Student: How does a binder grip a surface where arginines and lysines lie among aromatic and other nonpolar side chains? The target is a MerR-like helix-turn-helix DNA binding domain protein.

Its sequence is: MFGDQMGKETRIGKRNPNRYFFLDGVPHKKLQINRGADTLLAWNYIERKRVAYVWSVAKRNMQAAFLSKDVRRMLNRHRNSLHLYIHEQQIKTPFKTYSLDGEFRPGMYLWSEKDILDLHELLVNRGYGRKRKDGLPPASRLPSRAELLAMMRNDVVLYTKTKDGNFTPVWQENDW

The starting minibinder, with two helices, is: MSEEDEFEELDEKFDLFDKIMDPLYKIYMKFAKKYVEFKKKHHGLSDKEAKDLMDFFYYQFYEMYEDLFDDVF

Structure prediction before any mutation:
Amino acid sequence: MFGDQMGKETRIGKRNPNRYFFLDGVPHKKLQINRGADTLLAWNYIERKRVAYVWSVAKRNMQAAFLSKDVRRMLNRHRNSLHLYIHEQQIKTPFKTYSLDGEFRPGMYLWSEKDILDLHELLVNRGYGRKRKDGLPPASRLPSRAELLAMMRNDVVLYTKTKDGNFTPVWQENDW
Amino acid sequence: MSEEDEFEELDEKFDLFDKIMDPLYKIYMKFAKKYVEFKKKHHGLSDKEAKDLMDFFYYQFYEMYEDLFDDVF
Repeated sequence: MFGDQMGKETRIGKRNPNRYFFLDGVPHKKLQINRGADTLLAWNYIERKRVAYVWSVAKRNMQAAFLSKDVRRMLNRHRNSLHLYIHEQQIKTPFKTYSLDGEFRPGMYLWSEKDILDLHELLVNRGYGRKRKDGLPPASRLPSRAELLAMMRNDVVLYTKTKDGNFTPVWQENDW
Repeated sequence: MSEEDEFEELDEKFDLFDKIMDPLYKIYMKFAKKYVEFKKKHHGLSDKEAKDLMDFFYYQFYEMYEDLFDDVF
């Protein structure tokens, strides 16, 4: 039930009380206007951090997603490298949040687990993290796939599986 | 202080941050467009190179926005 179908927001800068929700009893605030139900960027009030989610067609569920800053940290990449991979079409463009009518707020990239694994495979194929013949540490550090998956699995799932095998949202919107 | 008051104060902080960053984005992109037009005219950038440079400026602002957000919140 993401992607509220009730009229697009056409005015920017006013607080919308319906942008507040609970997940597992933890209050969250939606930070980006959700226009397609395929992205959610929110603030977790208890952990005091941004949390991101993107739609997974394969899983028919929202899955944890990551900001570019998180991806760079996990893969030990410099600030501009992710832009180059995307711009030169070396990987599929990650999900992008909505900017507010283009001129008032930047849209952020939200990286799915698949996007990150695809980039990791690209880096491995380029020899990153390859052990040196002299036994010294690799010149370019890269986590293993298992280490990368472990870094990504700390996130809260937005849906629970019912005993019927269907997925039900674990969050609800709230007015303050 | 109630939890509702804390949420409202933080929400006002979010609104203020966006009120500052939105005009900055607009001004930054205007300068970027003028800079790219200058480079295209005087340094002979192709249309593709000019578009690539505009995309780079957009991405740089985007990264700064994320860093500033994390510093403030």

Tutor: It has to accommodate charge while covering greasy patches. Every structure and outcome here is computed, not measured. Changes always refer to the binder.

Student: What does p.Glu63Met do in helix 2?

Tutor: Predicted affinity stays about level, so the start remains the working design. Methionine gives up a salt bridge to target Arg72 but still rests against Arg79. New hydrogen bonds elsewhere may compensate.

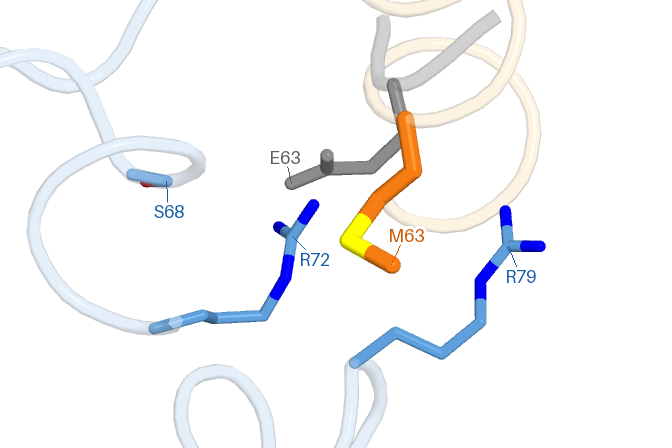
Binder p.Glu63Met, old side chain gray and new orange, with target Ser68, Arg72 and Arg79 in blue. Here and below, any dashes link polar atoms that lie close in one sampled model; a bond that most other predictions lack is treated as absent in the text.

Student: And p.Asp52Glu, p.Tyr59His, p.Asp70Leu and p.Phe73Trp together?

Tutor: They come out behind in the prediction. The original residues, in helix 2 and the tail, meet target His87, His83, Tyr109 and Trp43, with binder Asp70 pairing with target Arg50 and Lys69. Leucine cannot form those salt bridges, but the variant's placement is too uncertain to assign blame.

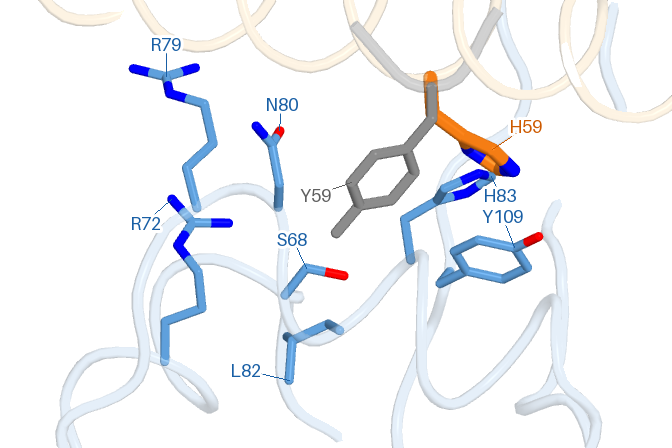
Binder p.Tyr59His, overlaid on the earlier pose, with target His83 and Tyr109.

Student: What about p.Tyr62Met in helix 2?

Tutor: It is predicted to be harmless, with no real gain, and is not kept. Methionine covers the same target loop, Pro106 through Met108, without tyrosine's hydrogen bonds to the backbone, suggesting these are dispensable here.

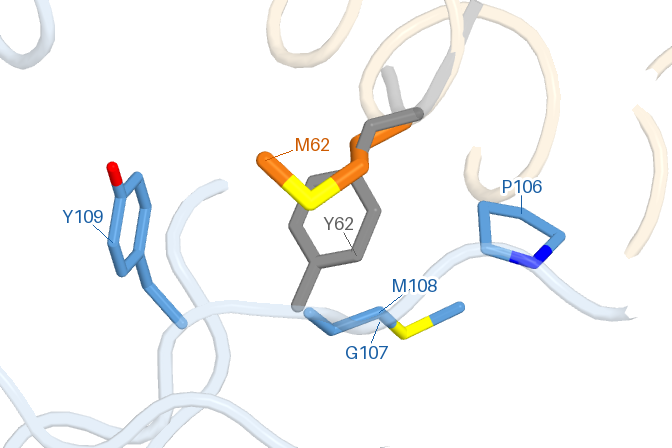
Binder p.Tyr62Met with target Pro106, Gly107, Met108 and Tyr109.

Student: How does p.Leu10Ile fare in helix 1?

Tutor: Predicted affinity rises, and this becomes the working design. Both isomers touch target Trp43 and Tyr45, so local contacts do not explain it. Elsewhere, binder Tyr59 gains a hydrogen bond to target Tyr109, and binder Glu66 a salt bridge to target Arg50, which may contribute.

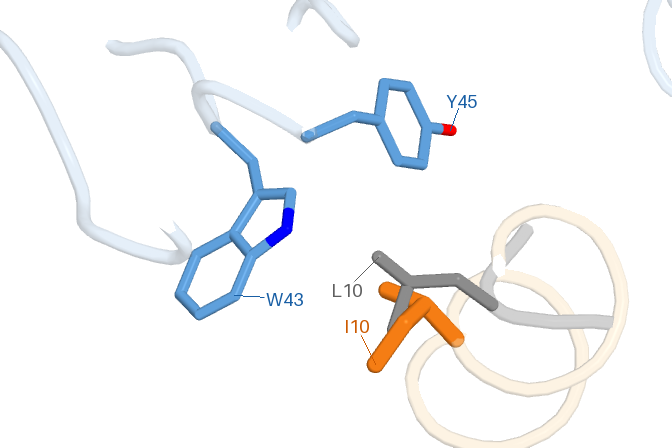
Binder p.Leu10Ile with target Trp43 and Tyr45.

Student: What follows from p.Glu4Gln, p.Ile10Lys, p.Glu66Asp and p.Phe69Gln?

Tutor: The calculation strongly disfavors them and yields no reliable arrangement. Binder Ile10 and Phe69 approach target Trp43 from different helices, so charged or polar replacements plausibly spoil a nonpolar patch. Shortening binder Glu66 might also strain its pairing with target Arg50.

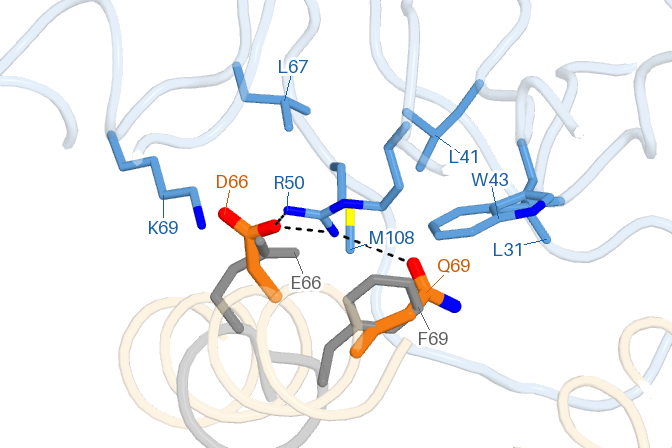
Binder p.Glu66Asp and p.Phe69Gln with target Leu31, Trp43 and Arg50.

Student: And p.Asp18Met, p.Tyr58Glu, p.Tyr62Met and p.Glu63Met?

Tutor: This set is predicted to boost binding and is carried forward. The binder shifts, and its Met18, in helix 1, lies against target Arg105 in place of a salt bridge. In helix 2, Glu58 trades tyrosine's loop contacts for a salt bridge to target Lys96. Met62 reaches target Lys96 and Tyr109 as well as Met108, while Met63 meets target Ser68 and Arg79. Those last two changes are each neutral in the starting design, so the gain may need the others or the new setting.

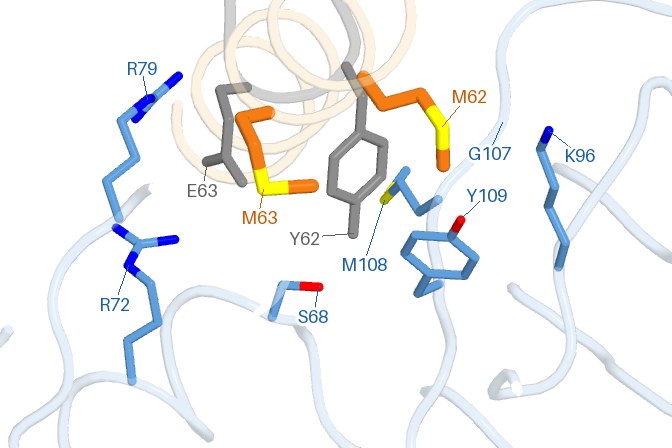
Binder p.Tyr62Met and p.Glu63Met with target Ser68, Arg79, Lys96, Met108 and Tyr109.

Student: What of p.Glu8Asp, p.Phe14Ile, p.Asp52Tyr and p.Asp55Ser?

Tutor: They come out ahead in the prediction and join the working design. In helix 1, Asp8 forms salt bridges with target Arg11 and Arg15, where glutamate only grazes Arg15. Ile14 keeps target Lys29 and exchanges Leu31 for Trp43. In helix 2, Tyr52 lies against target His83 and His87 while Ser55 hydrogen-bonds to them; the aspartates reach only His87. No single change can take the credit.

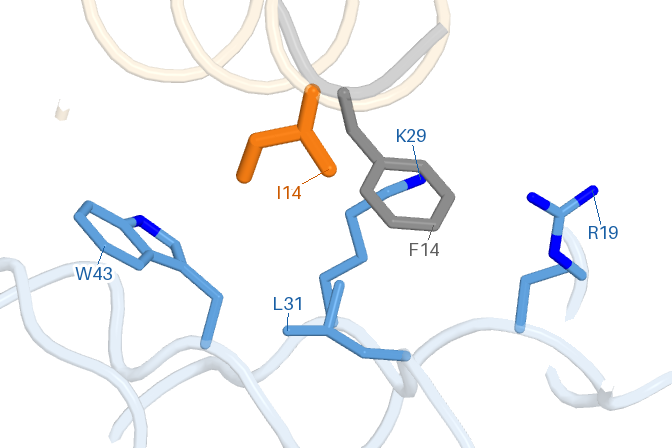
Binder p.Phe14Ile with target Lys29, Leu31 and Trp43.

Student: Does p.Phe56Leu matter in helix 2?

Tutor: It is predicted to be harmful. Leucine retains target His83 but loses the ring's contact with Asn80, so the broader side chain probably covers this surface better.

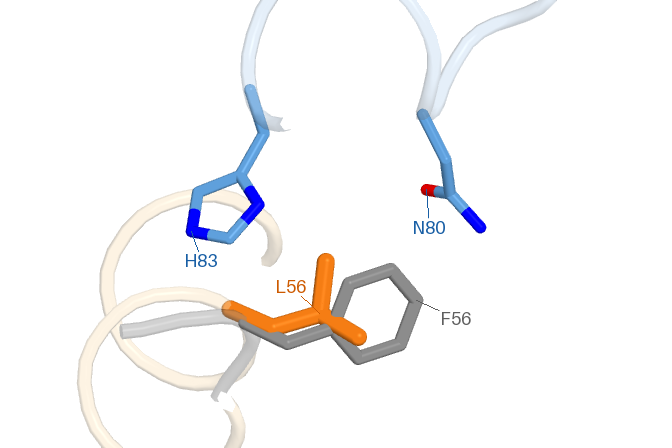
Binder p.Phe56Leu with target Asn80 and His83.

Student: What happens with p.Asp22Asn in helix 1?

Tutor: The calculation favors it, and it is kept. The salt bridge to target Arg105 goes, although contact remains, and asparagine hydrogen-bonds to target Glu103 and the Phe104 backbone. An amide can donate hydrogen bonds where a carboxylate cannot, which likely suits this loop.

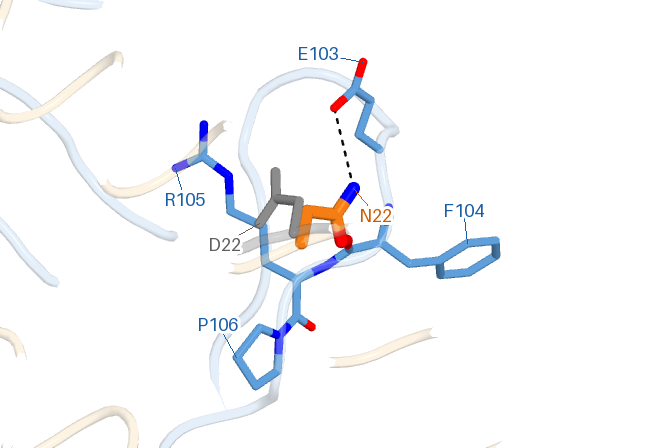
Binder p.Asp22Asn with target Glu103, Phe104 and Arg105.

Student: And p.Glu3Ile, early in that helix?

Tutor: The prediction is essentially unchanged, and the working design stands. Glutamate only brushes target Ile46, and isoleucine finds no lasting partner.

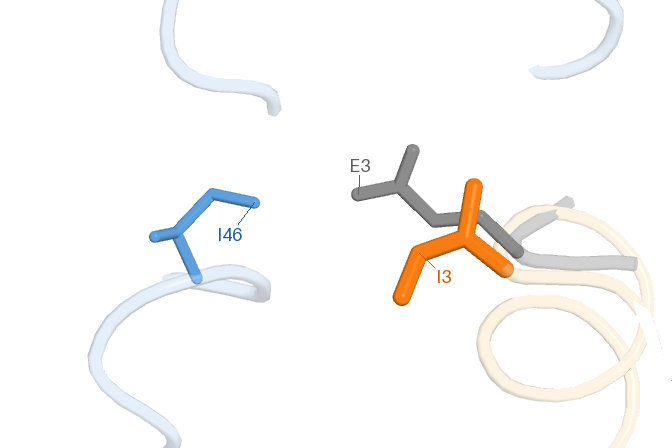
Binder p.Glu3Ile with target Ile46.

Student: How about p.Met18Glu, p.Glu58Asp, p.Met63Gln and p.Met64Phe?

Tutor: Predicted affinity falls. Binder residue 18 leaves target Arg105 to pair with Arg19, and Gln63 only skims target Ser68 and Arg79, where methionine sits closely. Asp58 preserves the bridge to target Lys96, and residue 64 stays peripheral. Lost packing may outweigh the new charge pair.

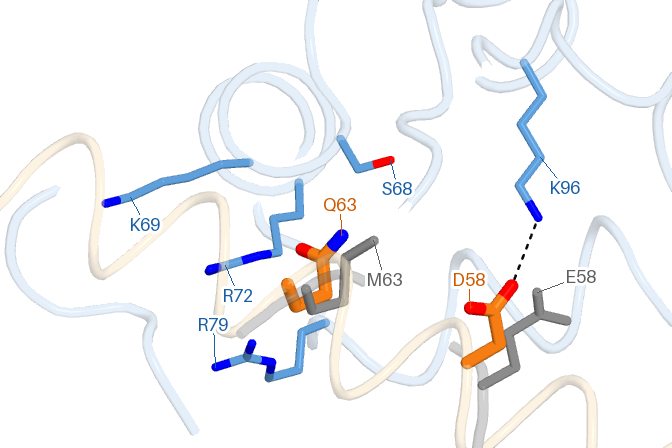
Binder p.Met63Gln and p.Glu58Asp with target Ser68, Arg79 and Lys96.

Student: What does p.Met64Val do alone?

Tutor: It is predicted to diminish binding. Either residue scarcely reaches target Arg79, so direct contact offers little explanation. Valine is a poorer helix former and may disturb helix 2, whose Asp67 loses its salt bridge to that arginine.

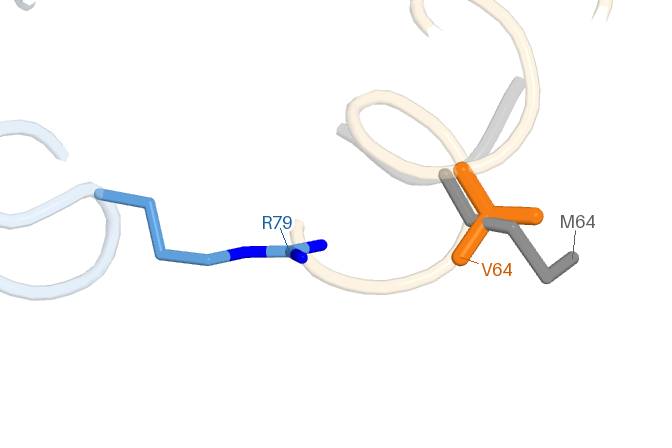
Binder p.Met64Val with target Arg79.

Student: And the trial combining p.Glu4Leu, p.Asp11Ser, p.Met62Leu and p.Glu66Asp?

Tutor: It comes out far behind in the prediction. Helix 1 loses salt bridges to target Arg11, and those from position 11 to target Arg15 and Lys29, although Leu4 finds new packing and Ser11 still makes hydrogen bonds. In helix 2, Leu62 loses target Lys96, Met108 and Tyr109. Asp66 pairs with target Arg50 but no longer reaches the backbone of Ser68 and Lys69. Any of these losses could matter.

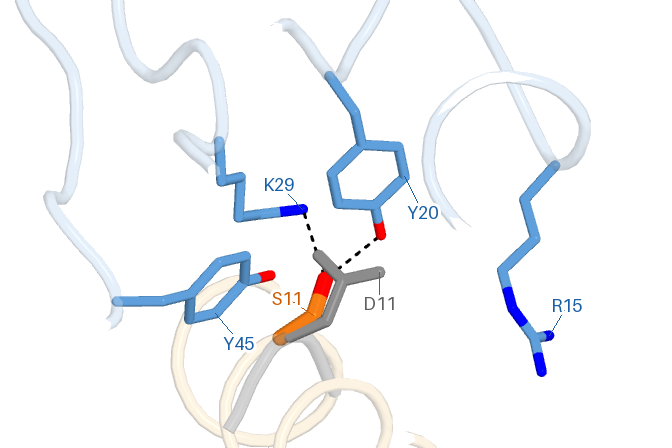
Binder p.Asp11Ser with target Arg15, Tyr20 and Lys29.

Student: What if starting residues return through p.Asp8Glu, p.Ile10Leu, p.Ser55Asp and p.Met62Tyr?

Tutor: Predicted affinity falls sharply. Binder Glu8 and Asp55 hardly engage the target arginines and histidines that their predecessors hold. Tyr62 keeps target Gly107 and Met108 but loses Lys96 and Tyr109. Leu10 still covers target Trp43 and adds Tyr45, so the lost contacts point more toward the other changes.

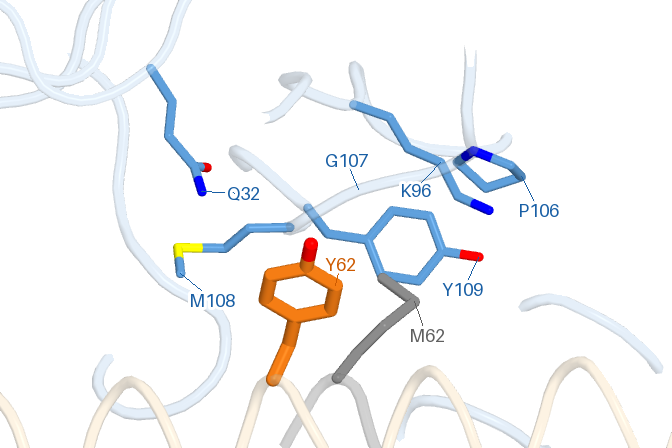
Binder p.Met62Tyr with target Lys96, Gly107, Met108 and Tyr109.

Student: And p.Met62Gln by itself?

Tutor: It is predicted to be very harmful. Glutamine hydrogen-bonds to the backbone of target Gly107 but abandons Lys96, Met108 and Tyr109. Since it is about as long as methionine, polarity is a likely cause.

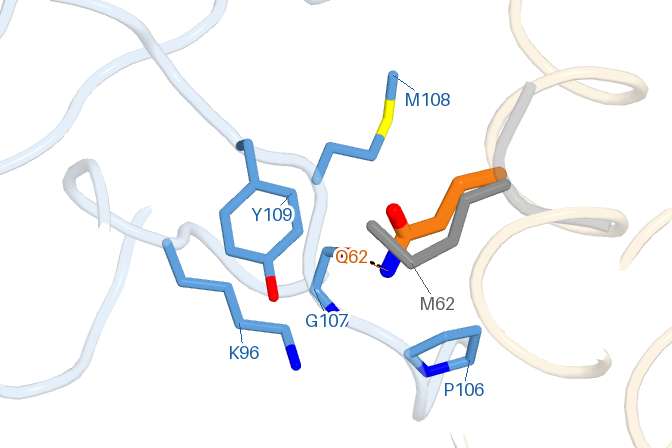
Binder p.Met62Gln with target Lys96, Gly107 and Tyr109.

Student: How does p.Met62Phe compare with the working design?

Tutor: The calculation heavily disfavors it. The ring lies along target Pro106 through Met108 and misses Lys96 and Tyr109. Nonpolar character alone seems insufficient, and methionine's flexible, unbranched chain may supply the reach. That advantage appears to depend on the shifted pose, since methionine and tyrosine tie in the starting design.

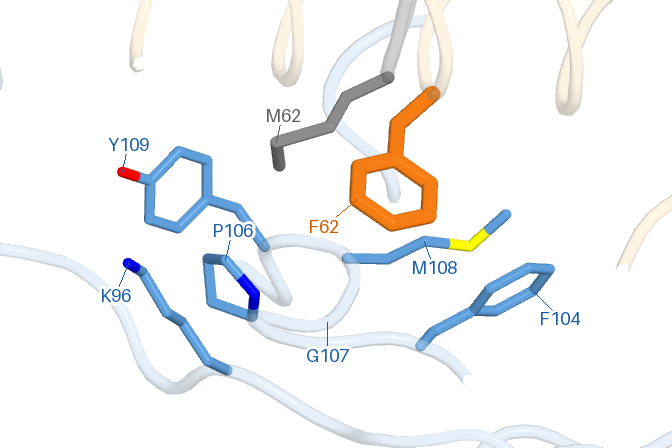
Binder p.Met62Phe with target Lys96, Pro106, Met108 and Tyr109.

Student: What about p.Asp5Leu, p.Ile10Ala, p.Asn22Glu and p.Phe69Tyr?

Tutor: Together they are predicted to diminish binding greatly. Leu5 drops the salt bridge to target Arg11, and Glu22 swaps hydrogen bonds with target Glu103 and Phe104 for a bridge to Arg105. Ala10 still touches target Trp43 with less bulk, while Tyr69 leaves target Trp43 and Leu31 for Met108. Their separate costs are unknown.

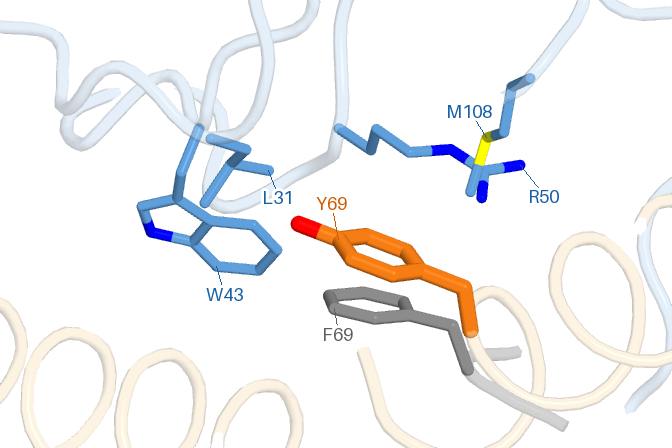
Binder p.Phe69Tyr with target Leu31, Trp43, Arg50 and Met108.

Student: Which design is best overall?

Tutor: The one carrying p.Glu8Asp, p.Leu10Ile, p.Phe14Ile, p.Asp18Met, p.Asp22Asn, p.Asp52Tyr, p.Asp55Ser, p.Tyr58Glu, p.Tyr62Met and p.Glu63Met. It comes out far ahead of the start in the prediction, with a confidently modelled interface.

Its sequence is: MSEEDEFDEIDEKIDLFMKIMNPLYKIYMKFAKKYVEFKKKHHGLSDKEAKYLMSFFEYQFMMMYEDLFDDVF

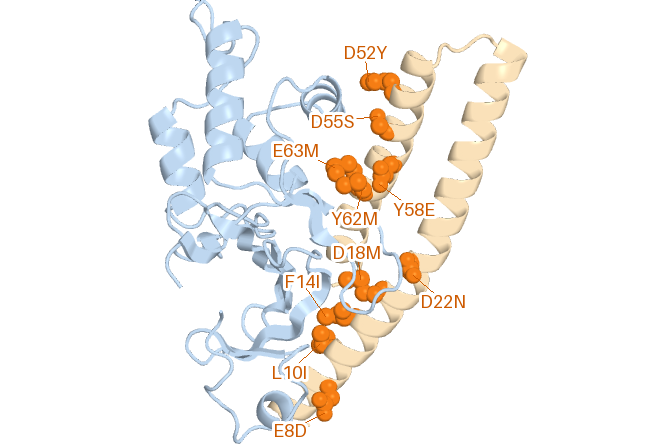
The final complex, target pale blue and binder pale orange, with side chains that differ from the start as orange spheres.

Student: So what does this target want from a binder?

Tutor: The predictions favor acids facing its basic residues: binder positions 4, 5, 8 and 11 toward the target's Arg11, Arg15 and Lys29 patch, 58 toward Lys96, and 67 and 70 around Lys69. They favor nonpolar cover for target Trp43 from binder Ile10, Ile14, Phe69 and Phe73, and binder Tyr52 and Ser55 beside the target histidines. Much of that rests on grouped changes or modelled contacts alone.

Single changes give firmer support for isoleucine at 10, a neutral amide at 22, an aromatic ring at 56, and methionine at 62 and 64. In the final pose, the predictions argue against rings or glutamine at 62, valine at 64, and assuming that a salt bridge always beats a well-placed neutral side chain.